# Substitutions in a nanobody designed against a bacterial mRNA interferase

The target is a bacterial mRNA interferase: MTKHSIIIPKRGEIWWINFDPSIGGEIKKTRPAVIVSNNVANKALNRIQVIPLTSVVKNVYPAECLIIIQNKHSKAMADQLTTISKLRLSTRIGTVTAHEMDEIGRIIRLQLGM

The starting nanobody, numbered sequentially along its chain: EVQLVESGGGLVQAGESLRLSCAASGSTVIYEEMGWYRQPPGKQREGVAAIDEEFATLYAESVKGRFAISKANAKNTVYLQMNSLRPEDTAVYYCKVEGKEDDYWGQGTQVTVSS

Folding the sequences together gives this model.
Amino acid sequence: MTKHSIIIPKRGEIWWINFDPSIGGEIKKTRPAVIVSNNVANKALNRIQVIPLTSVVKNVYPAECLIIIQNKHSKAMADQLTTISKLRLSTRIGTVTAHEMDEIGRIIRLQLGM
Amino acid sequence: EVQLVESGGGLVQAGESLRLSCAASGSTVIYEEMGWYRQPPGKQREGVAAIDEEFATLYAESVKGRFAISKANAKNTVYLQMNSLRPEDTAVYYCKVEGKEDDYWGQGTQVTVSS
Repeated sequence: MTKHSIIIPKRGEIWWINFDPSIGGEIKKTRPAVIVSNNVANKALNRIQVIPLTSVVKNVYPAECLIIIQNKHSKAMADQLTTISKLRLSTRIGTVTAHEMDEIGRIIRLQLGM
Repeated sequence: EVQLVESGGGLVQAGESLRLSCAASGSTVIYEEMGWYRQPPGKQREGVAAIDEEFATLYAESVKGRFAISKANAKNTVYLQMNSLRPEDTAVYYCKVEGKEDDYWGQGTQVTVSS
């Protein structure tokens, strides 16, 4: 068996994430999410902050924004910002654009009252 | 309750192709998304491909360009065409359907790719 690689997820990457189990109004299900924590923390810690994505894009509330992944429209939901263990990461899908990351930053600040 | 029946797994040599099928059944099932996940030996389950109600697809980078997900709504069936198979694609493959309130999973089908 080859030596296991240490996966260091990076800000702006999109991964499939296993959010189960969850409670209450938290995201349930396995779904894509964007890593939003800074890369120094992403390297040093066993946990990261992510914004889940949904394919339900019809209504875009103020703390939400649209992104495009592999030509698929998705919506980032800053009200679902959460900390997860790196162990919940499964497979990498891609990376948001710089503009999309700026928009995600804006909705996070809005959601957090900044 | 939704039941998922997977088929199409087996033993193949590297470079060959397989086509997986997953038929969903149940009295009243509304799917937002259908997809394929896999669990390689000794590893956690990982996402492979998904397809939504509007036929938009999403792939893990490791399979994009080699695998193709599709569905036949009239049959409530999702497919995974797996081309150019590699030994690292060896895994139990699971079908998932995302209902309005719950996810439903199949029992899994083994795919083994020998070098």

All structures and binding changes here are computed predictions, not measurements.

## L58S

The L58S variant is predicted to bind far less strongly than the starting design. The leucine, in CDR2, rests against target W16, I69, Q70 and I93, a largely hydrophobic patch. With serine there, the nanobody cannot be placed on the target with confidence. A small polar side chain probably leaves too much of that patch uncovered. The starting design remains the current lead.

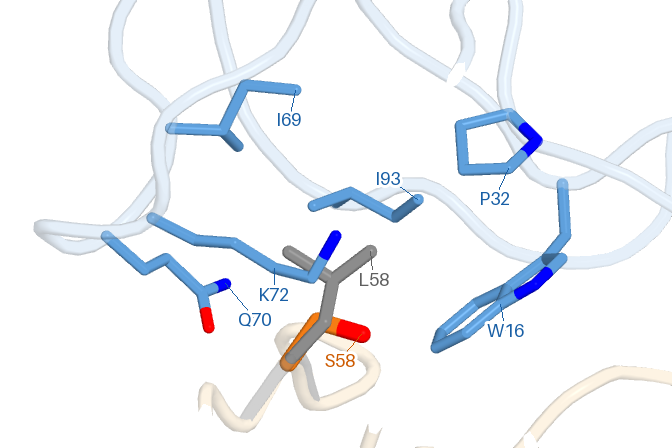
L58S laid onto the earlier pose near target W16, I69, Q70 and I93, with the old side chain gray, the new one orange and target residues blue. In every panel, a dashed line is a polar contact in that particular model; the discussion ignores those that don't recur across predictions.

## T57A

For this binder, T57A helps predicted binding. Threonine and alanine at this CDR2 position both only graze target Q70 and K72, so the local contacts don't explain the gain. Elsewhere, binder E32 comes against target V56 and binder Y37 hydrogen-bonds to target W16, while binder E98 stops leaning on target K29. This candidate becomes the current lead.

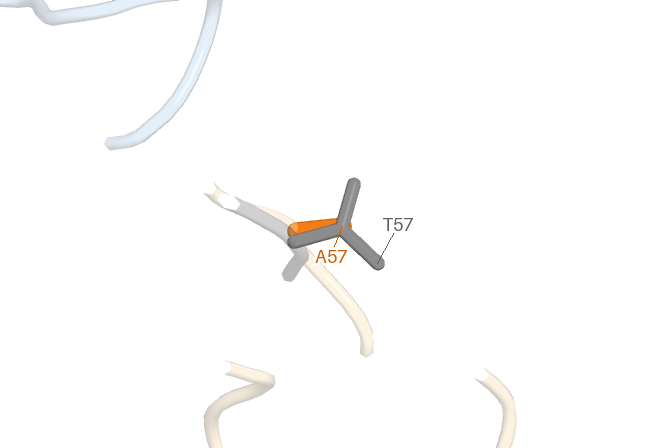
T57A, with no target residue near enough to be drawn.

## Y31I/E33Q/A56G

The modelled interaction of the Y31I/E33Q/A56G variant gains strength over the current lead. In CDR1, position 31 has no lasting target contact either way, and E33Q trades a salt bridge with target K72 for a faint touch on target T30. In CDR2, A56G gives up contact with the same lysine.

The gain may come from the accompanying shift in pose: binder E32 pairs with target K29, binder A50 meets target W16, and binder E54 hydrogen-bonds to target T54, although the two contacts gained with T57A disappear. No single substitution can be credited, and all three carry forward.

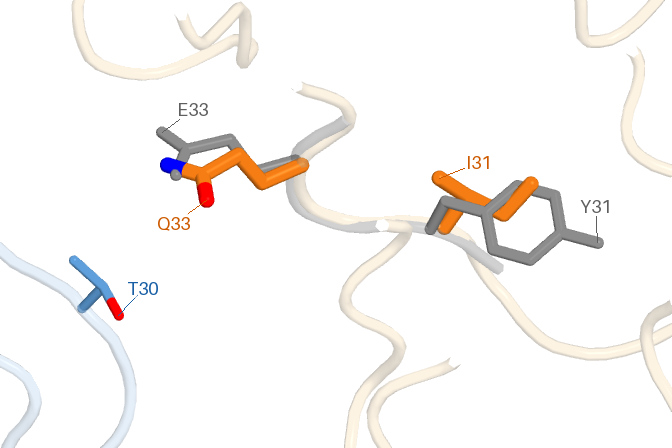
E33Q and Y31I with target T30, the old binder laid onto the new pose.

## K96D

With K96D in place, the binder is predicted to underperform the current lead by a wide margin. This CDR3 lysine only brushes target T30, and aspartate makes no stable contact. Binder E54 also loses its packing against target S55. These small changes hardly explain so large a drop, though reversing the charge beside an already acidic CDR3 might disturb the loop. K96 stays.

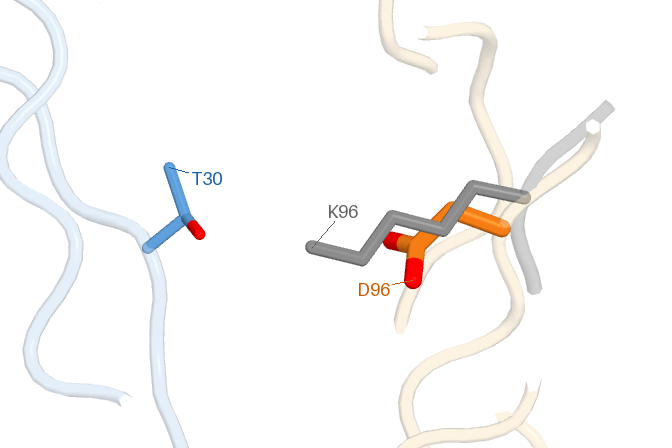
K96D beside target T30.

## F55H/Y59N

Edited by F55H/Y59N, the nanobody is expected to bind much less strongly. F55, in CDR2, nestles among target P32, L53, T54, S55, I69 and S74. Histidine keeps T54 and S55 and hydrogen-bonds to S74, but loses the hydrophobic partners, and neighbouring binder E54 loses hydrogen bonds too.

Position 59 bonds to target Q70 through its backbone, which asparagine preserves. The more polar ring at 55 is thus a plausible cause, though it isn't tested alone. Neither substitution is kept.

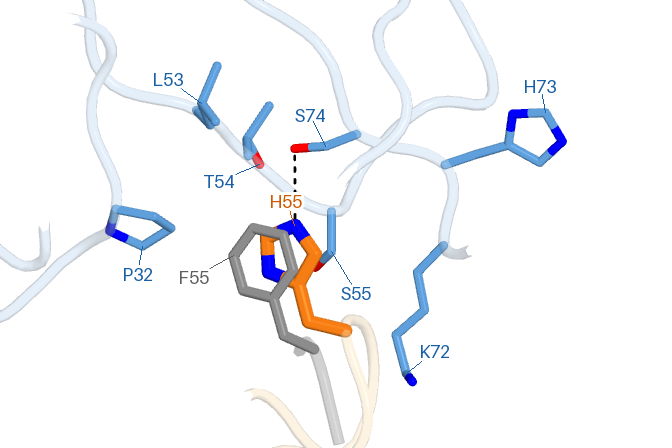
F55H among target P32, L53, T54, S55 and S74.

## E32R/Q33R

The complex bearing E32R/Q33R is predicted to be tighter than with the current lead. In CDR1, E32 gives up its salt bridge with target K29, but arginine lies along that lysine and hydrogen-bonds to the backbone of target T30. R33 rests against T30, which glutamine hardly reaches.

Binder D103 now forms a salt bridge with target K29, and binder F55 and L58 gain contacts with target K72. Arginine's long aliphatic stem and hydrogen-bonding tip may suit this stretch, especially with another acid taking over the lysine. The pair joins the current lead.

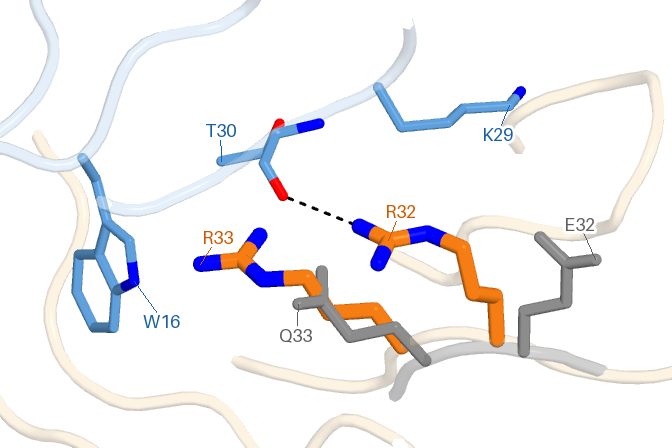
E32R and Q33R with target W16, K29 and T30.

## F55S/E98P/D102T

The F55S/E98P/D102T variant has far weaker computed binding than the current lead. Serine cannot fill the phenylalanine's pocket and only skims target S55, K72 and H73. In CDR3, proline removes the hydrogen bonds from E98 to target T30, while T102 picks up target K28. The pose shifts, and binder R32 and R33 lose their hold on target K29 and T30. Losing contacts in all three loops probably accounts for the drop, and the candidate is discarded.

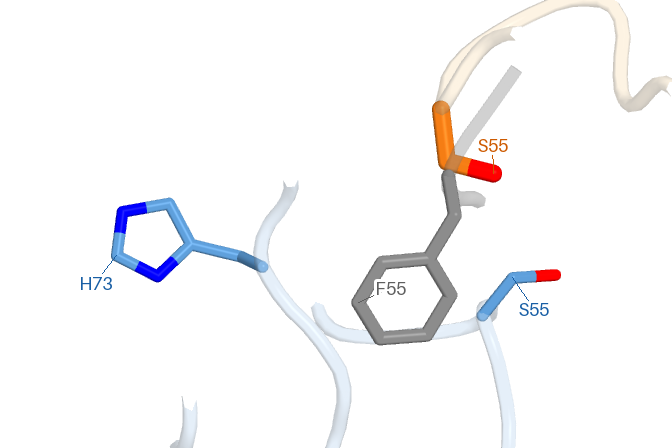
F55S near target S55 and H73, the old binder laid onto the new pose.

## F55R/L58P/D102G

F55R/L58P/D102G severely hinders predicted binding. No reliable arrangement of the complex emerges, so there are no new contacts to read. D102 is only marginally in touch with target K29, whereas F55 and L58 cover the hydrophobic surface around target I69. Putting a charge at one and a backbone-restricting proline at the other is the likelier problem. The current lead is unchanged.

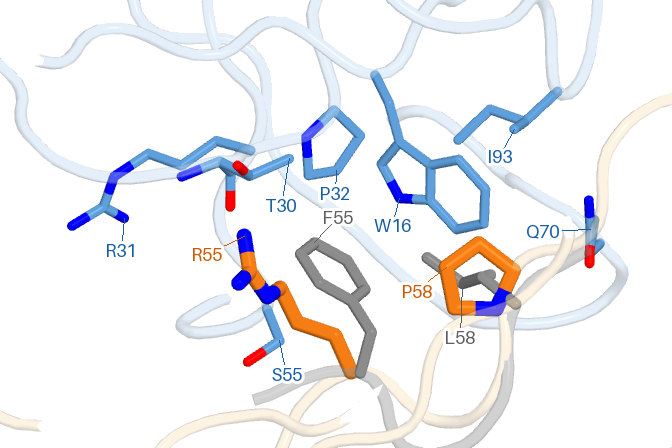
F55R and L58P laid onto the earlier pose, with target W16, P32, S55, Q70 and I93.

## L58E/D102T

The modelled interaction of the L58E/D102T variant loses a great deal of strength against the current lead. Glutamate touches and hydrogen-bonds to target W16, but gives up leucine's contacts with target I69, Q70 and K72. Binder F55 also slips off target I69 and S74. Position 102 stays at the fringe of target K29, so suspicion falls on placing a carboxylate against a nonpolar patch. Both substitutions are dropped.

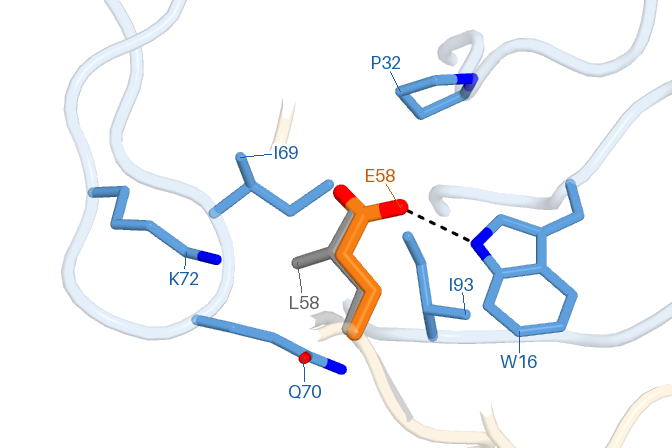
L58E with target W16, I69, Q70, K72 and I93.

## E54S/L58I

With E54S/L58I in place, the binder is predicted to fall short of the current lead. E54, in CDR2, forms a salt bridge with target R31 and hydrogen bonds with target T54 and S55. Serine retains only a bond from its backbone to S55.

Isoleucine at 58 keeps target W16, Q70 and K72, and exchanges I69 for I93. Either the lost polar network or the altered branching could be responsible, and neither substitution carries forward.

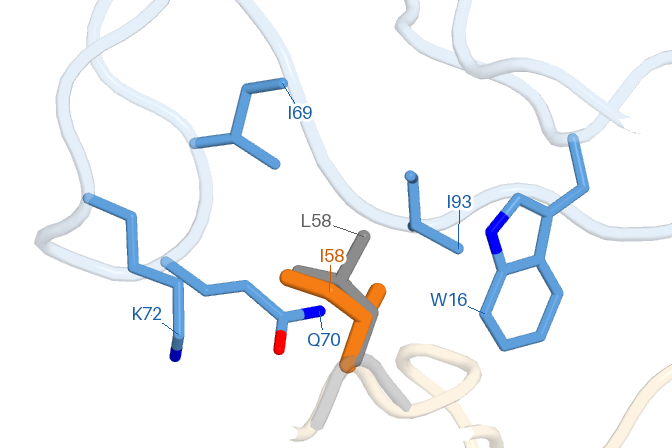
L58I against target W16, I69, Q70, K72 and I93.

## L58F/Y59L

Given L58F/Y59L, the nanobody is expected to bind far less strongly. Phenylalanine keeps all of leucine's partners and adds target I93, and position 59 retains its backbone bond to target Q70. However, binder F55 loses target I69 and its backbone bond to target K72, and binder K64 leaves Q70. The larger ring may displace its neighbours, or the missing tyrosine may matter to the loop's shape. The current lead stands.

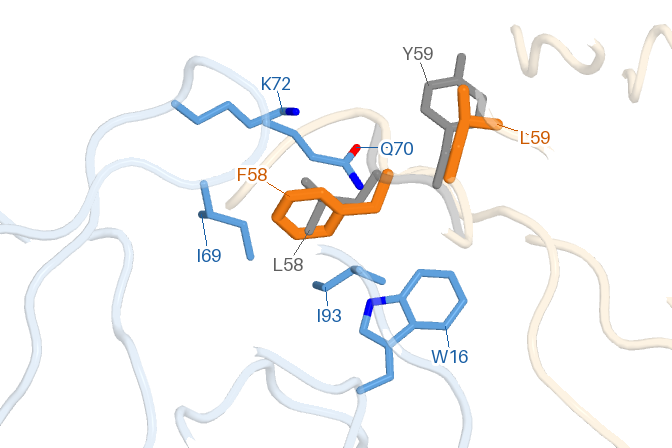
L58F and Y59L with target W16, I69, Q70, K72 and I93.

## L58A

The complex bearing L58A is predicted to be far looser than with the current lead. Leucine spans target W16, I69, Q70 and K72, whereas the alanine variant finds no dependable binding position. Alanine is nonpolar, so this suggests that serine's earlier problem goes beyond polarity: the patch seems to need leucine's reach. L58 stays.

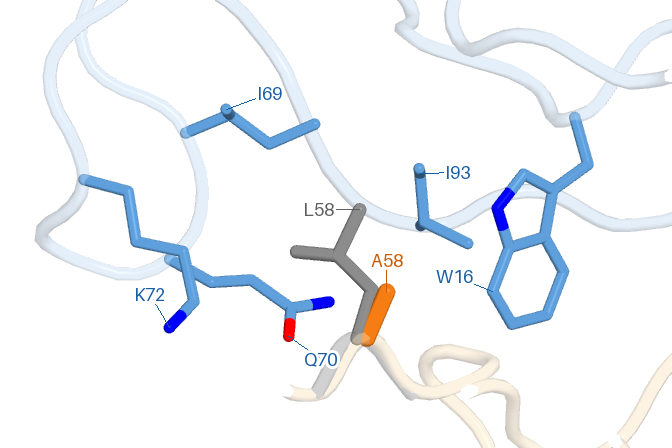
L58A laid onto the earlier pose, near target W16, I69, Q70 and K72.

## R33F/Y59N/G99E

The R33F/Y59N/G99E variant is computed to bind much less strongly than the current lead. F33 still lies against target T30, and N59 keeps the backbone bond to target Q70. In CDR3, replacing G99 removes a backbone hydrogen bond to target K29, and binder R32 loses its bond to T30. Glycine may permit a conformation that glutamate disfavors, but Y59N also appears in an earlier losing candidate, so the cause is unresolved. None is kept.

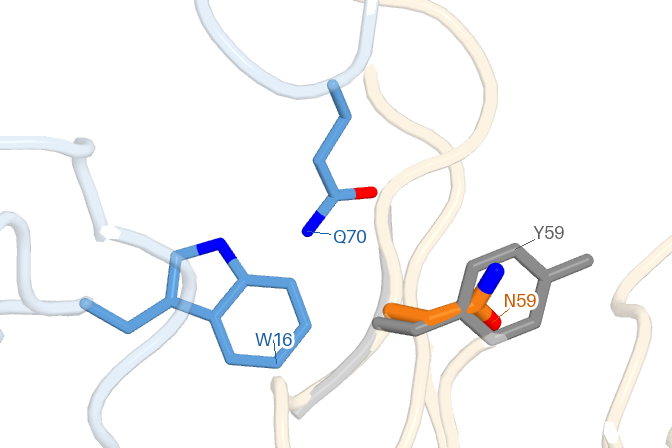
Y59N with target W16 and Q70.

## A50W/E54H/G99I

For this binder, A50W/E54H/G99I greatly hinders predicted binding. Tryptophan at CDR2 position 50 touches target W16, just as alanine does, gaining no new partner for its bulk. H54 merely brushes target S55, losing glutamate's salt bridge to target R31 and its hydrogen bonds. I99 loses the backbone bond to target K29. The missing polar contacts are a reasonable explanation, though crowding by tryptophan could contribute. The candidate is set aside.

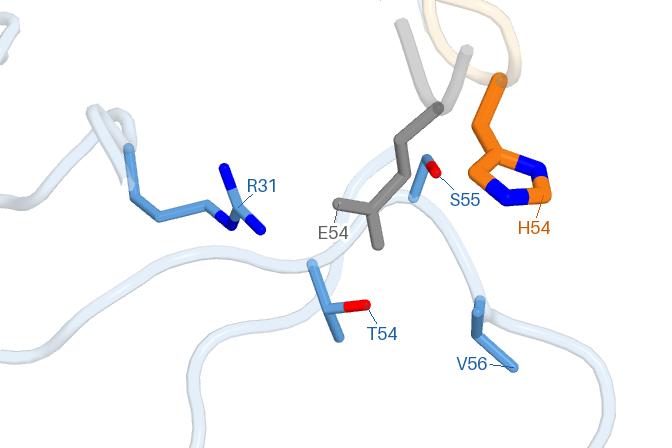
E54H near target R31, T54, S55 and V56.

## R33N/L58K

The predicted interaction of the R33N/L58K variant weakens sharply against the current lead, and its placement on the target is uncertain. Asparagine may be too short to replace R33 against target T30. Lysine brings a positive charge onto leucine's hydrophobic patch, close to target K72, which is probably unfavorable as well. Neither substitution is retained.

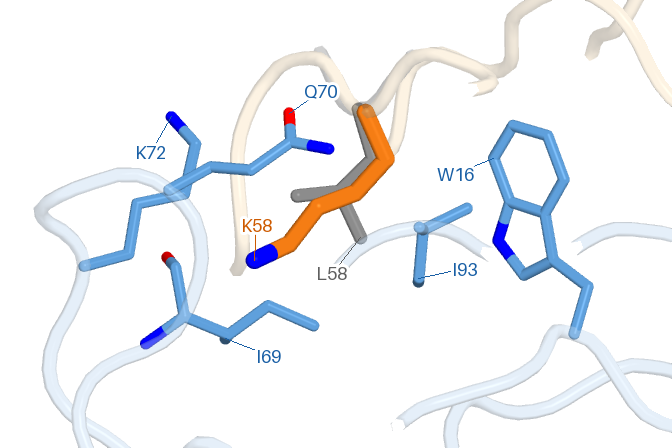
L58K laid onto the earlier pose, with target W16, I69, Q70 and K72.

## L58F/E98R/E101D

With L58F/E98R/E101D in place, the binder is predicted to trail the current lead badly. The pose shifts, and F58 retains only target W16. In CDR3, R98 abandons target T30 for a salt bridge with target D20 and contacts with target K28, while D101 skirts target E26, I27 and K28. Binder R32 and A50 lose their contacts. The new salt bridge apparently cannot offset these losses, and the current lead stays.

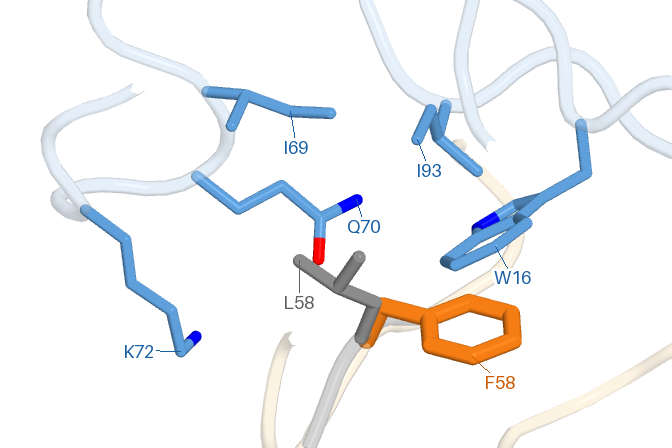
L58F with target W16, I69, Q70, K72 and I93.

## F55S/L58I/D102R

Edited by F55S/L58I/D102R, the nanobody is expected to bind far more weakly. Serine again vacates the pocket at 55, I58 holds only target W16 and I93, and R102 finds no consistent partner. As the pose moves, binder Y37 and K96 hydrogen-bond to target T30, but the CDR1 arginines lose their contacts. The drop exceeds that of E54S/L58I, which points toward F55S without isolating it. All three are discarded.

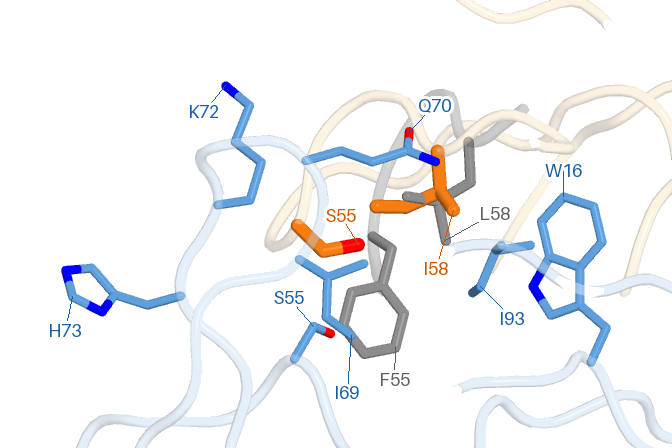
F55S and L58I near target W16, S55, K72 and I93, the old binder laid onto the new pose.

## R33E/A50P/A57G

The modelled complex bearing R33E/A50P/A57G is much looser than with the current lead. E33 loses arginine's contact with target T30, and in the shifted pose binder R32 and E98 lose their bonds to its backbone. P50 still meets target W16, and G57 remains at the edge of target Q70 and K72. Disruption around T30 may be the cause, although proline and glycine could also reshape CDR2. The candidate is not adopted.

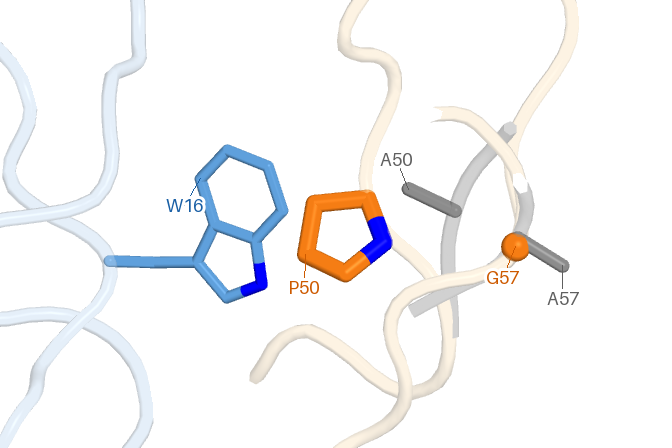
A50P and A57G with target W16.

## L58Y

The L58Y variant is predicted to bind far less strongly than the current lead. Tyrosine touches target W16, I69, K72 and I93 but loses Q70. Meanwhile, binder F55 loses target I69, S74 and its backbone bond to K72. This single substitution echoes L58F/Y59L and supports the inference that an aromatic ring at 58 interferes with the seating of F55. Leucine is retained.

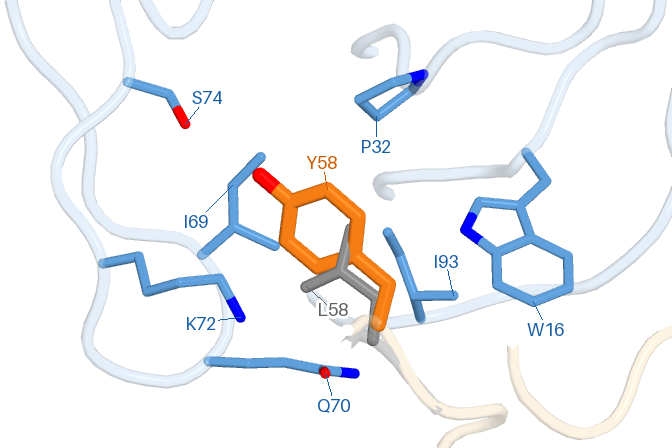
L58Y among target W16, I69, K72, S74 and I93.

## What this target wants from a binder

The best design overall carries Y31I/E32R/E33R/A56G/T57A and is predicted to bind far more strongly than the start, with a confidently modelled interface.

Its sequence: EVQLVESGGGLVQAGESLRLSCAASGSTVIIRRMGWYRQPPGKQREGVAAIDEEFGALYAESVKGRFAISKANAKNTVYLQMNSLRPEDTAVYYCKVEGKEDDYWGQGTQVTVSS

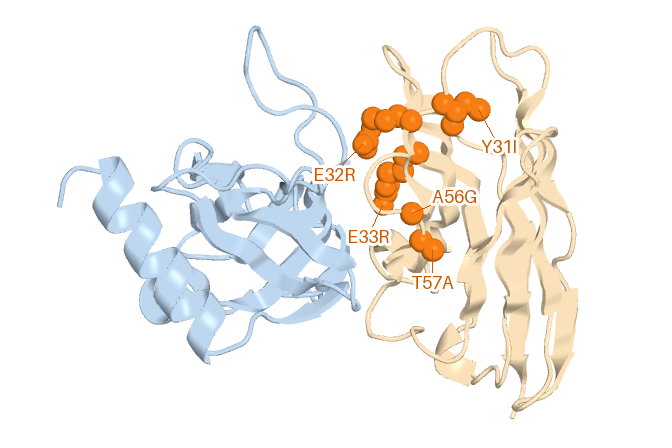
The whole final complex, with the target pale blue, the binder pale orange and the side chains that differ from the start as orange spheres.

The predictions favor a closely fitted hydrophobic centre in CDR2: leucine at 58 against target W16 and I69, and phenylalanine at 55 in the pocket lined by target P32, L53 and I69. The evidence is clearest at 58, where serine, alanine and tyrosine each cause a large predicted loss alone. Position 55 is only ever changed alongside others.

Around that centre, they favor glutamate at 54 for target R31, T54 and S55. Target K29 and T30 are best served by the binder's arginine pair at 32 and 33, together with E98, G99 and D103. The binder's framework adds contacts from G47, A60 and E61 to the target strand running from S90 to G94, though no candidate tests those positions.

The predictions argue against small, charged or aromatic residues at 58, polar replacements at 55, and aspartate at 96. They also counsel keeping Y59 and being wary of proline in the loops, although that evidence comes only from combined substitutions.